Scientist: The binder covers a mostly helical surface of the target, with glutamates and arginines around small hydrophobic patches. The target is a xylose isomerase domain TIM barrel protein from Actinokineospora.

Target sequence: MTLLARLATTPEPPPAGPGWRGVDLGFPVAALPEEEFIELAAVVERRDLVTVCVDSTIGAGTITDDFGTDLEELRVLAERCPALGTRQVRVGSPTNTGLHADDWEYRVLRRLRELALRAEQADLVLLHPSTGGWPDGAEARLGHLLTEAGTPALRLLHTTGAGPLTAFVAERTAHVRVADVGSARLAAELALLAAHGYRGALTLADDDAGAGSALQALTSGRAEP

Starting minibinder: MRRSVRLTVKPFREDVYRYIARISIDGREYVRVVVAKSEERARAKLAVLIRWLQQQEEADRRR

Colleague: The binder meets that surface with three strands, their loops and a helix. Every structure and binding change here is a computational prediction, and none is an observation.

Scientist: Taking the starting binder as the working design, is binding impaired by p.Ile25Val, p.Arg32Val and p.Val35Pro?

Colleague: Yes, it's predicted to be impaired. On the binder's third strand, Pro35 keeps valine's contacts with target Ala41 and Ala42 and adds Ile38, but Val32 gives up a salt bridge to target Glu79. That loss may outweigh the gains. Binder position 25 makes no lasting contact either way.

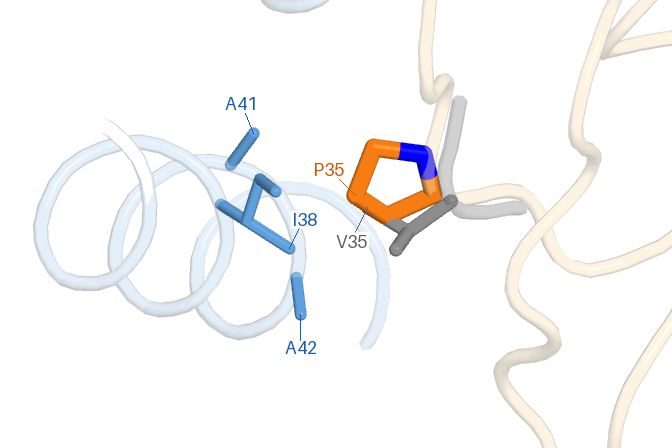
The p.Val35Pro edit beside target Ile38, Ala41 and Ala42, with the old side chain gray, the new one orange and target residues blue. Dashes in these pictures mark polar contacts in a single prediction; the text goes by what most predictions agree on, which may be fewer bonds.

Scientist: How does a candidate with p.Val35Ile, p.Lys37Arg and p.Lys45Glu compare with the working design?

Colleague: It falls far short in predicted affinity, with no reliable placement on the target. Binder Lys37, in a loop, normally engages target Glu45, Arg46 and Asp48, while the helix's Lys45 also pairs with target Glu45. Reversing that second charge could cause repulsion, though the edits can't be separated.

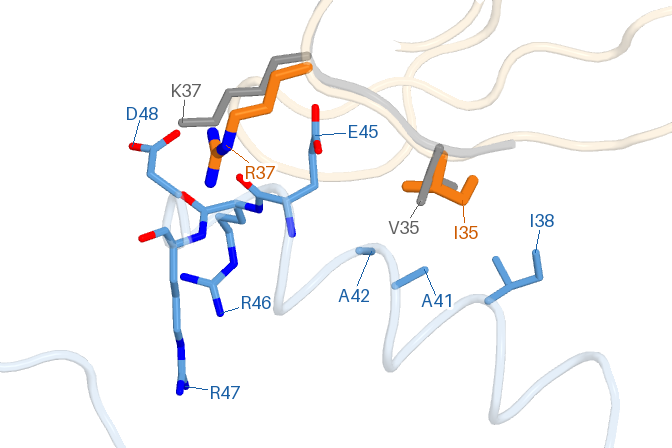
The p.Val35Ile and p.Lys37Arg edits, overlaid on the earlier pose, near target Ile38, Ala42, Glu45, Arg46 and Asp48.

Scientist: Do p.Thr8Glu and p.Arg32Val make a weaker or stronger partner?

Colleague: Much weaker, the model suggests. Binder position 8 stays clear of the target, and Val32 again cannot pair with target Glu79. Two setbacks sharing that edit suggest the arginine matters, although contacts don't explain why this one is larger.

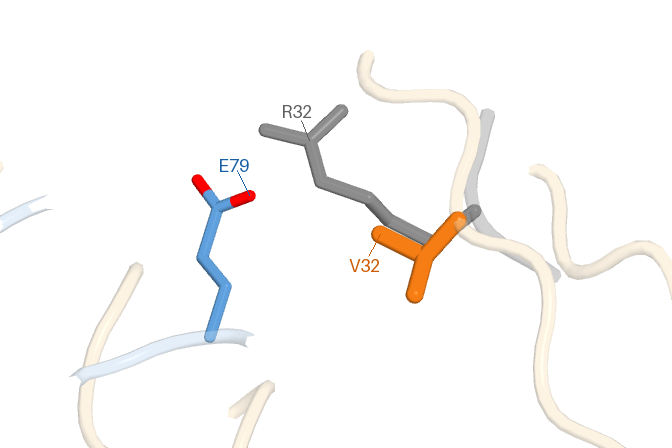
The p.Arg32Val edit beside target Glu79.

Scientist: Would p.Glu14Arg, p.Lys37His and p.Gln55Leu help or hurt?

Colleague: Hurt badly, by prediction, leaving no trustworthy binding mode. Binder Glu14 pairs with target Arg46, so arginine there would bring like charges together. Histidine, shorter than lysine and mostly neutral, may also lose the bridge to target Asp48. Binder Gln55 only grazes the target to begin with.

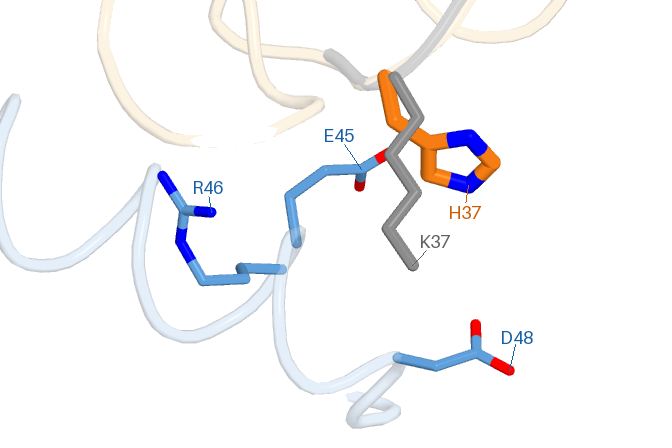
The p.Lys37His edit near target Glu45, Arg46 and Asp48.

Scientist: Is binding impaired by p.Phe12Pro with p.Lys45Ile?

Colleague: No, predicted binding is about preserved, and the working design stays. Binder position 12, on the first strand, lets go of target Ile38 and Ala42. Binder Ile45 still touches target Ala83 but loses lysine's salt bridge and hydrogen bond. New packing elsewhere, including binder Arg18 against target Ile38, may compensate.

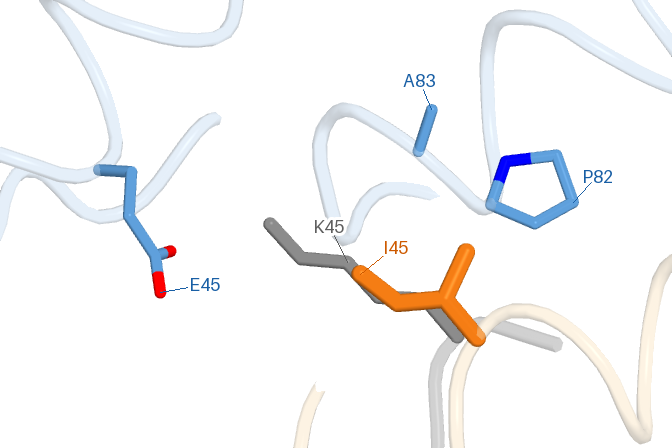
The p.Lys45Ile edit near target Glu45, Pro82 and Ala83.

Scientist: How does p.Phe12Trp with p.Lys37Tyr compare?

Colleague: Its computed affinity is far lower, and its position on the target is uncertain. Tryptophan adds bulk where phenylalanine rests on target Ile38 and Ala42, and tyrosine removes the positive charge facing target Asp48. Either could be responsible.

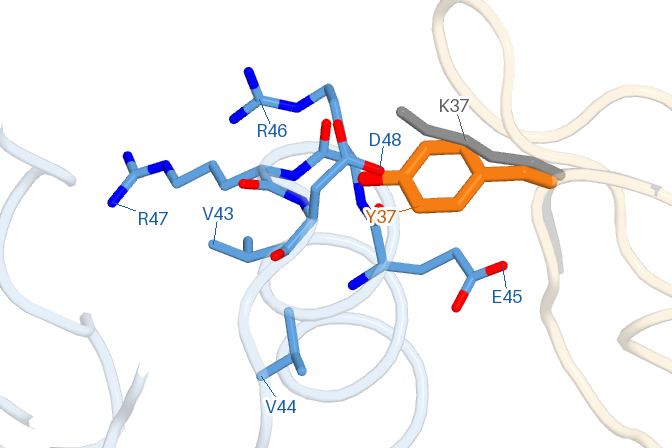
The p.Lys37Tyr edit, overlaid on the earlier pose, near target Glu45, Arg46 and Asp48.

Scientist: Is the candidate with p.Arg22Tyr, p.Val35Pro and p.Gln55Ile weaker or stronger?

Colleague: Stronger in the model, so it becomes the working design. Binder Pro35 again spreads across target Ile38, Ala41 and Ala42, this time with binder Arg32 retained. On the helix, Ile55 rests against target Gln121, which glutamine only brushed, and binder Arg18 gains a salt bridge to target Glu35. Binder position 22 remains off the interface. Fuller packing plausibly helps, but no edit earns the credit alone.

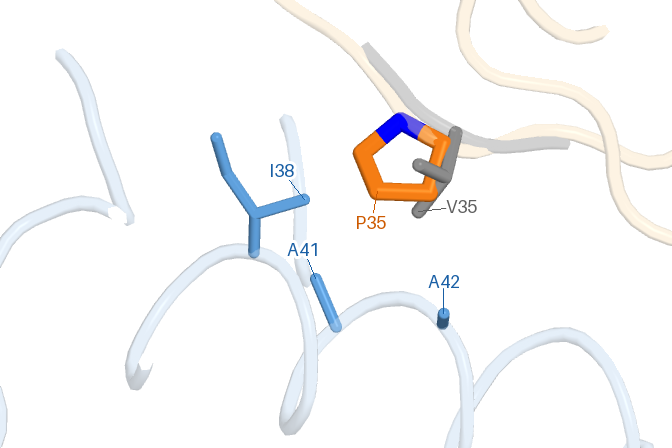
The p.Val35Pro edit against target Ile38, Ala41 and Ala42.

Scientist: Would p.Phe12Val and p.Lys45Arg help or hurt?

Colleague: They're expected to hurt considerably. Binder Arg45 reproduces lysine's contacts, but Val12 loses target Ile38, Glu39 and Ala42, and binder Glu14's bridge to target Arg46 disappears. That edge of the interface seems to loosen. Still, an earlier candidate tolerated proline at binder position 12, so losing the ring isn't a complete explanation.

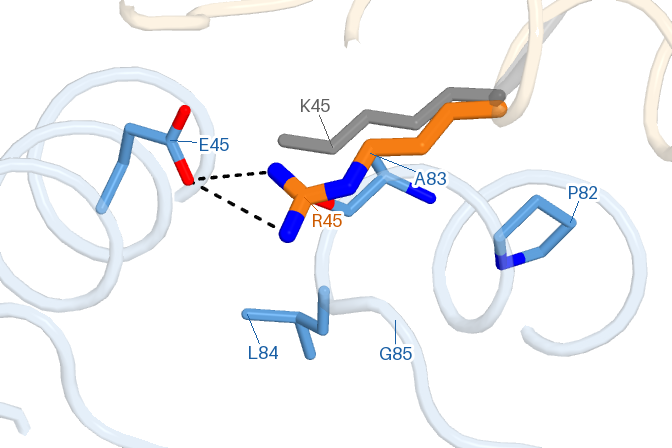
The p.Lys45Arg edit near target Glu45, Pro82 and Ala83.

Scientist: Is binding impaired by p.Phe12Ala and p.Leu53Asp?

Colleague: Yes, severely in the prediction, and no dependable complex emerges. Alanine offers little to replace phenylalanine's packing. Binder Leu53 lies just at the edge of target Glu79, so aspartate there might set two negative charges against each other.

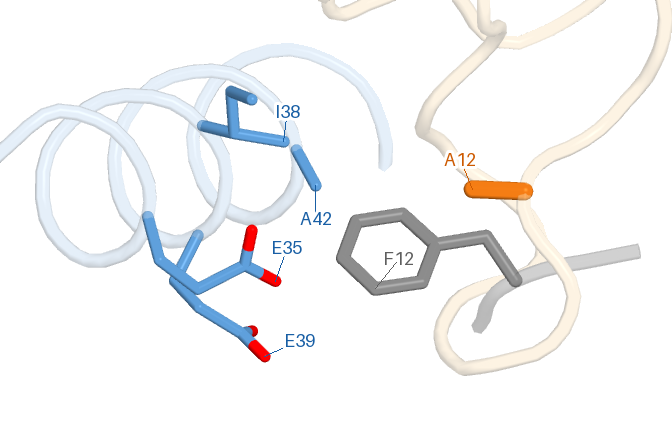
The p.Phe12Ala edit, overlaid on the earlier pose, near target Glu35, Ile38, Glu39 and Ala42.

Scientist: How do p.Glu14Leu and p.Arg18Tyr measure up against the working design?

Colleague: They fall well short in modelled affinity. Binder Leu14 loses target Arg46. On the second strand, Tyr18 trades the salt bridge with target Glu35 for a hydrogen bond to Glu39 and packing on Ala42, while binder Arg13 loses its bridge to target Glu39. The new contacts seem a poor exchange for those charge pairs.

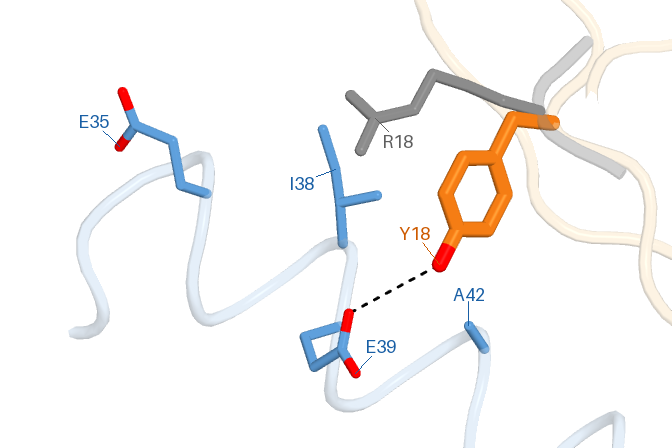
The p.Arg18Tyr edit among target Glu35, Ile38, Glu39 and Ala42.

Scientist: Weaker or stronger with p.Arg18His and p.Ile55His?

Colleague: Predicted to be much weaker. Binder His18 leaves target Glu35 and settles against Ile38, which binder Phe12 no longer touches. Binder His55 swaps packing on target Gln121 for a hydrogen bond to its backbone. Neither new contact appears to repay what is lost.

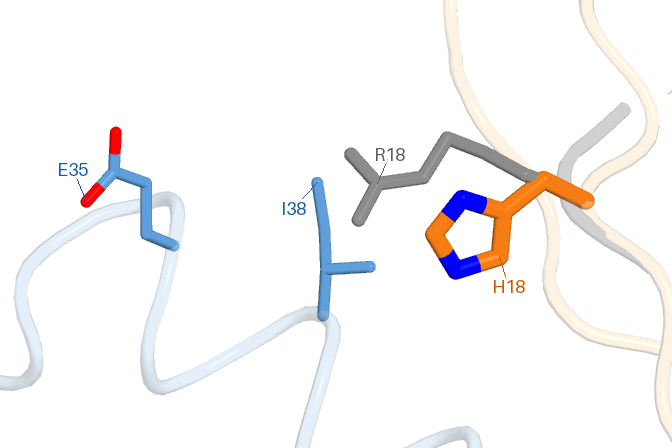
The p.Arg18His edit near target Glu35 and Ile38.

Scientist: Would p.Trp52Phe and p.Leu53Tyr help or hurt?

Colleague: Help, according to the model, and both enter the working design. The smaller ring at binder position 52 keeps target Ala78 and Ala122 while releasing Arg75 and Gln121. Binder Tyr53 lies against target Glu79 and hydrogen-bonds to it, which leucine cannot do. Binder Arg32 also gains a bridge to target Glu34. Better pairing with these glutamates may explain the pair's advantage.

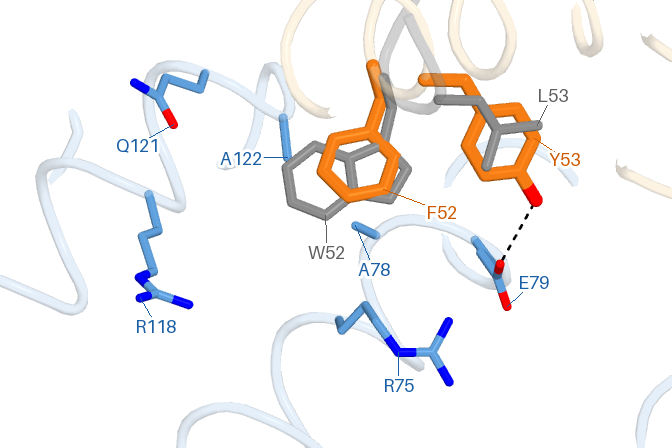
The p.Trp52Phe and p.Leu53Tyr edits near target Arg75, Ala78, Glu79, Gln121 and Ala122.

Scientist: Is binding impaired by p.Val16Asn and p.Phe52Val?

Colleague: Yes, computed binding drops sharply. On the second strand, polar Asn16 loses valine's contacts with target Ala42, Glu45 and Arg46, while binder Val52 reaches only target Ala122. The binder shifts and its Phe12 comes away too, perhaps because two separate hydrophobic supports weaken together.

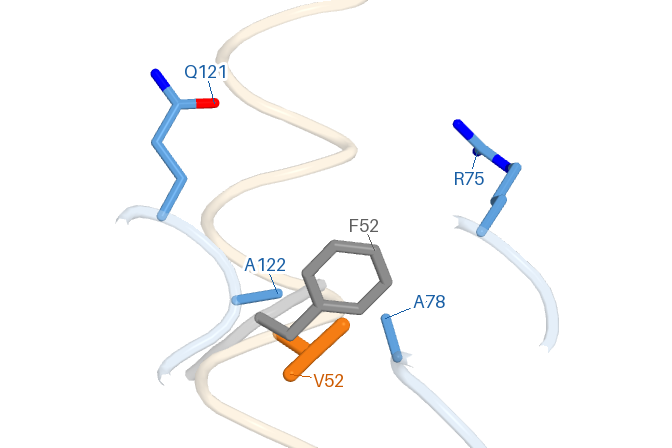
The p.Phe52Val edit near target Arg75, Ala78, Gln121 and Ala122.

Scientist: How does the candidate with p.Arg18Ser and p.Lys37Ile compare?

Colleague: It trails the working design by a wide predicted margin. Binder Ser18 no longer reaches target Glu35. Binder Ile37 keeps its backbone hydrogen bond and packing with target Glu45, but loses Arg46 and Asp48. Both sites seem suited to a long side chain with a positive tip.

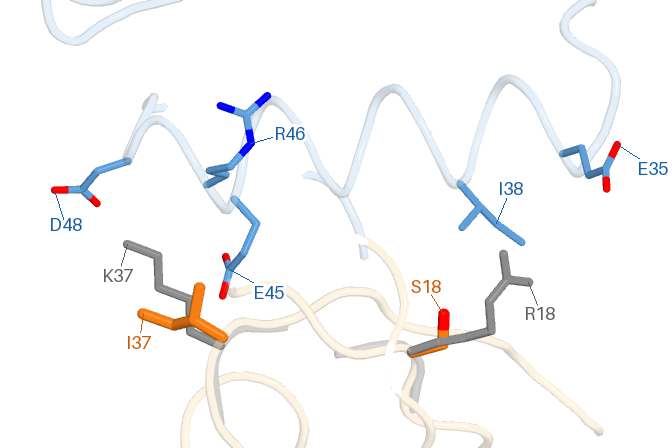
The p.Lys37Ile and p.Arg18Ser edits near target Glu35, Ile38, Glu45, Arg46 and Asp48.

Scientist: Do p.Arg32Leu, p.Lys45Gln and p.Tyr53Ile give a weaker or stronger partner?

Colleague: A far weaker one in the prediction, without a convincing docking arrangement. They remove the binder's charges facing target Glu34, Glu79 and Glu45, plus the hydroxyl that bonds to Glu79. Stripping that glutamate of both polar partners is one plausible cause.

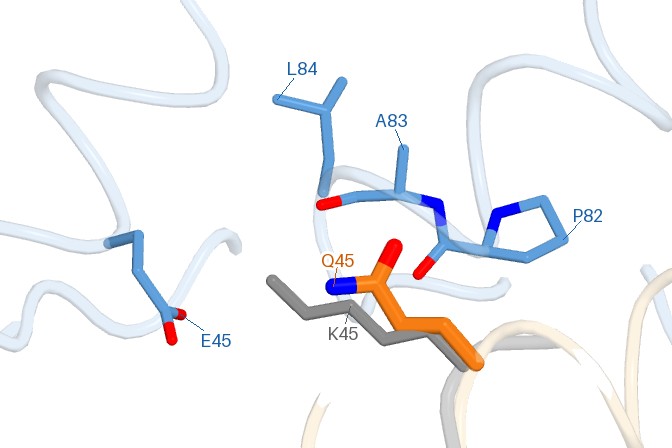
The p.Lys45Gln edit, overlaid on the earlier pose, near target Glu45, Pro82 and Ala83.

Scientist: Would p.Leu49Ile and p.Ala59Leu help or hurt?

Colleague: They're predicted to help, and the working design takes both. On the helix, Ile49 keeps target Glu79 and adds Pro82, while Leu59 just brushes target Gln121. Binder Phe52 also picks up target Arg75. The helix probably sits more snugly, though each edit's share is unknown.

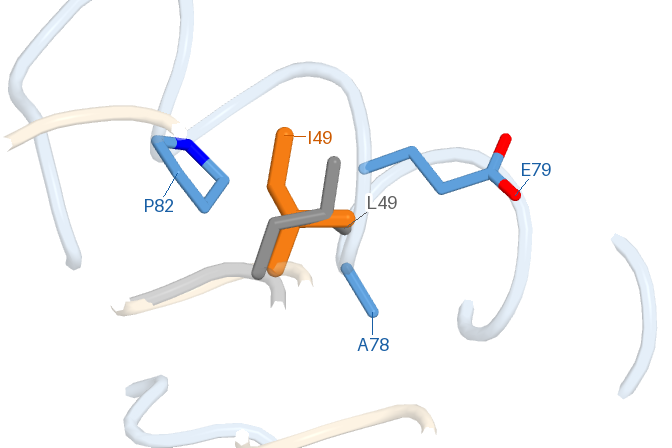
The p.Leu49Ile edit beside target Ala78, Glu79 and Pro82.

Scientist: Is binding impaired by p.Lys45Glu and p.Phe52Tyr?

Colleague: Yes, greatly in the model, and the binder adopts a different pose. Binder position 45 loses target Glu45, Pro82 and Ala83, and position 52 loses Arg75, Ala78 and Ala122. Repulsion from target Glu45 would fit both candidates carrying this charge reversal, but tyrosine's hydroxyl may also suit the alanine patch poorly.

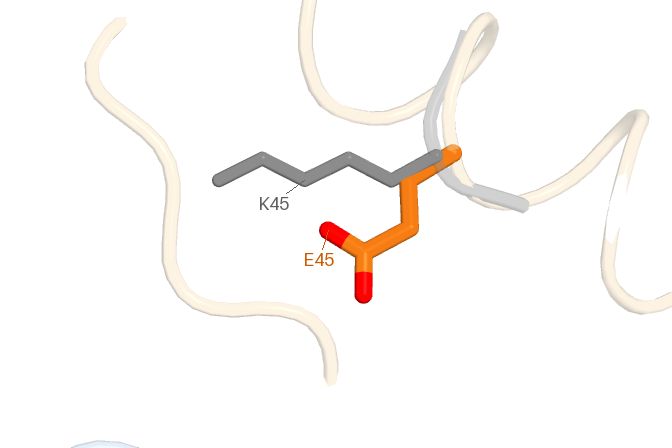
The p.Lys45Glu edit, with the earlier binder overlaid on the new pose and no target residue near enough to draw.

Scientist: Which design comes out best overall?

Colleague: The one carrying p.Arg22Tyr, p.Val35Pro, p.Leu49Ile, p.Trp52Phe, p.Leu53Tyr, p.Gln55Ile and p.Ala59Leu. It is predicted to bind far better than the start, with a confidently modelled interface.

Final sequence: MRRSVRLTVKPFREDVYRYIAYISIDGREYVRVVPAKSEERARAKLAVIIRFYQIQEELDRRR

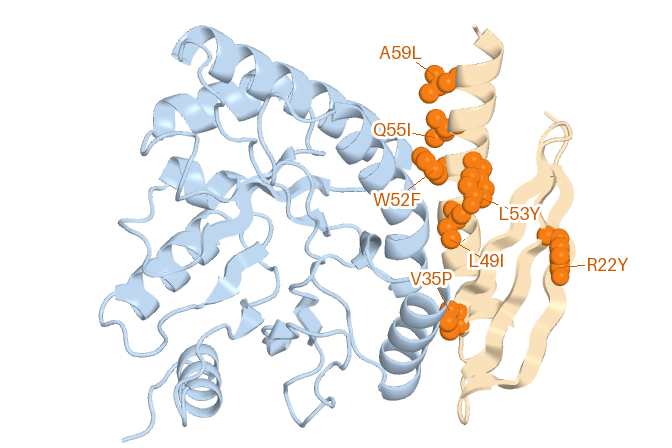
The final complex, with the target pale blue, the binder pale orange and side chains that differ from the start as orange spheres.

Scientist: What does this target want from a binder?

Colleague: The predictions favor hydrophobic packing in two places, bordered by matched charges. On the strands, binder Phe12, Val16, Val33 and Pro35 cover the patch around target Ile38, Ala41 and Ala42. On the helix, binder Val48, Ile49, Phe52 and Ile55 cover target Ala78, Pro82, Gln121 and Ala122.

Around these, they favor long positive side chains: binder Arg13 for target Glu39, Arg18 for Glu35, Arg32 for Glu34 and Glu79, Lys37 for Asp48, and Arg41 and Lys45 for Glu45. Binder Glu14 supplies the negative partner for target Arg46, and binder Tyr53 gives target Glu79 both packing and a hydrogen bond.

They argue against acids at binder positions 45 and 53, replacing Glu14, Arg18, Arg32 or Lys37, and combining a polar residue at 16 with a small one at 52. Binder Phe12 and Lys45 look less strictly required, since one candidate replaces both at little predicted cost. All these edits come in groups, so the preference at any single position remains an inference.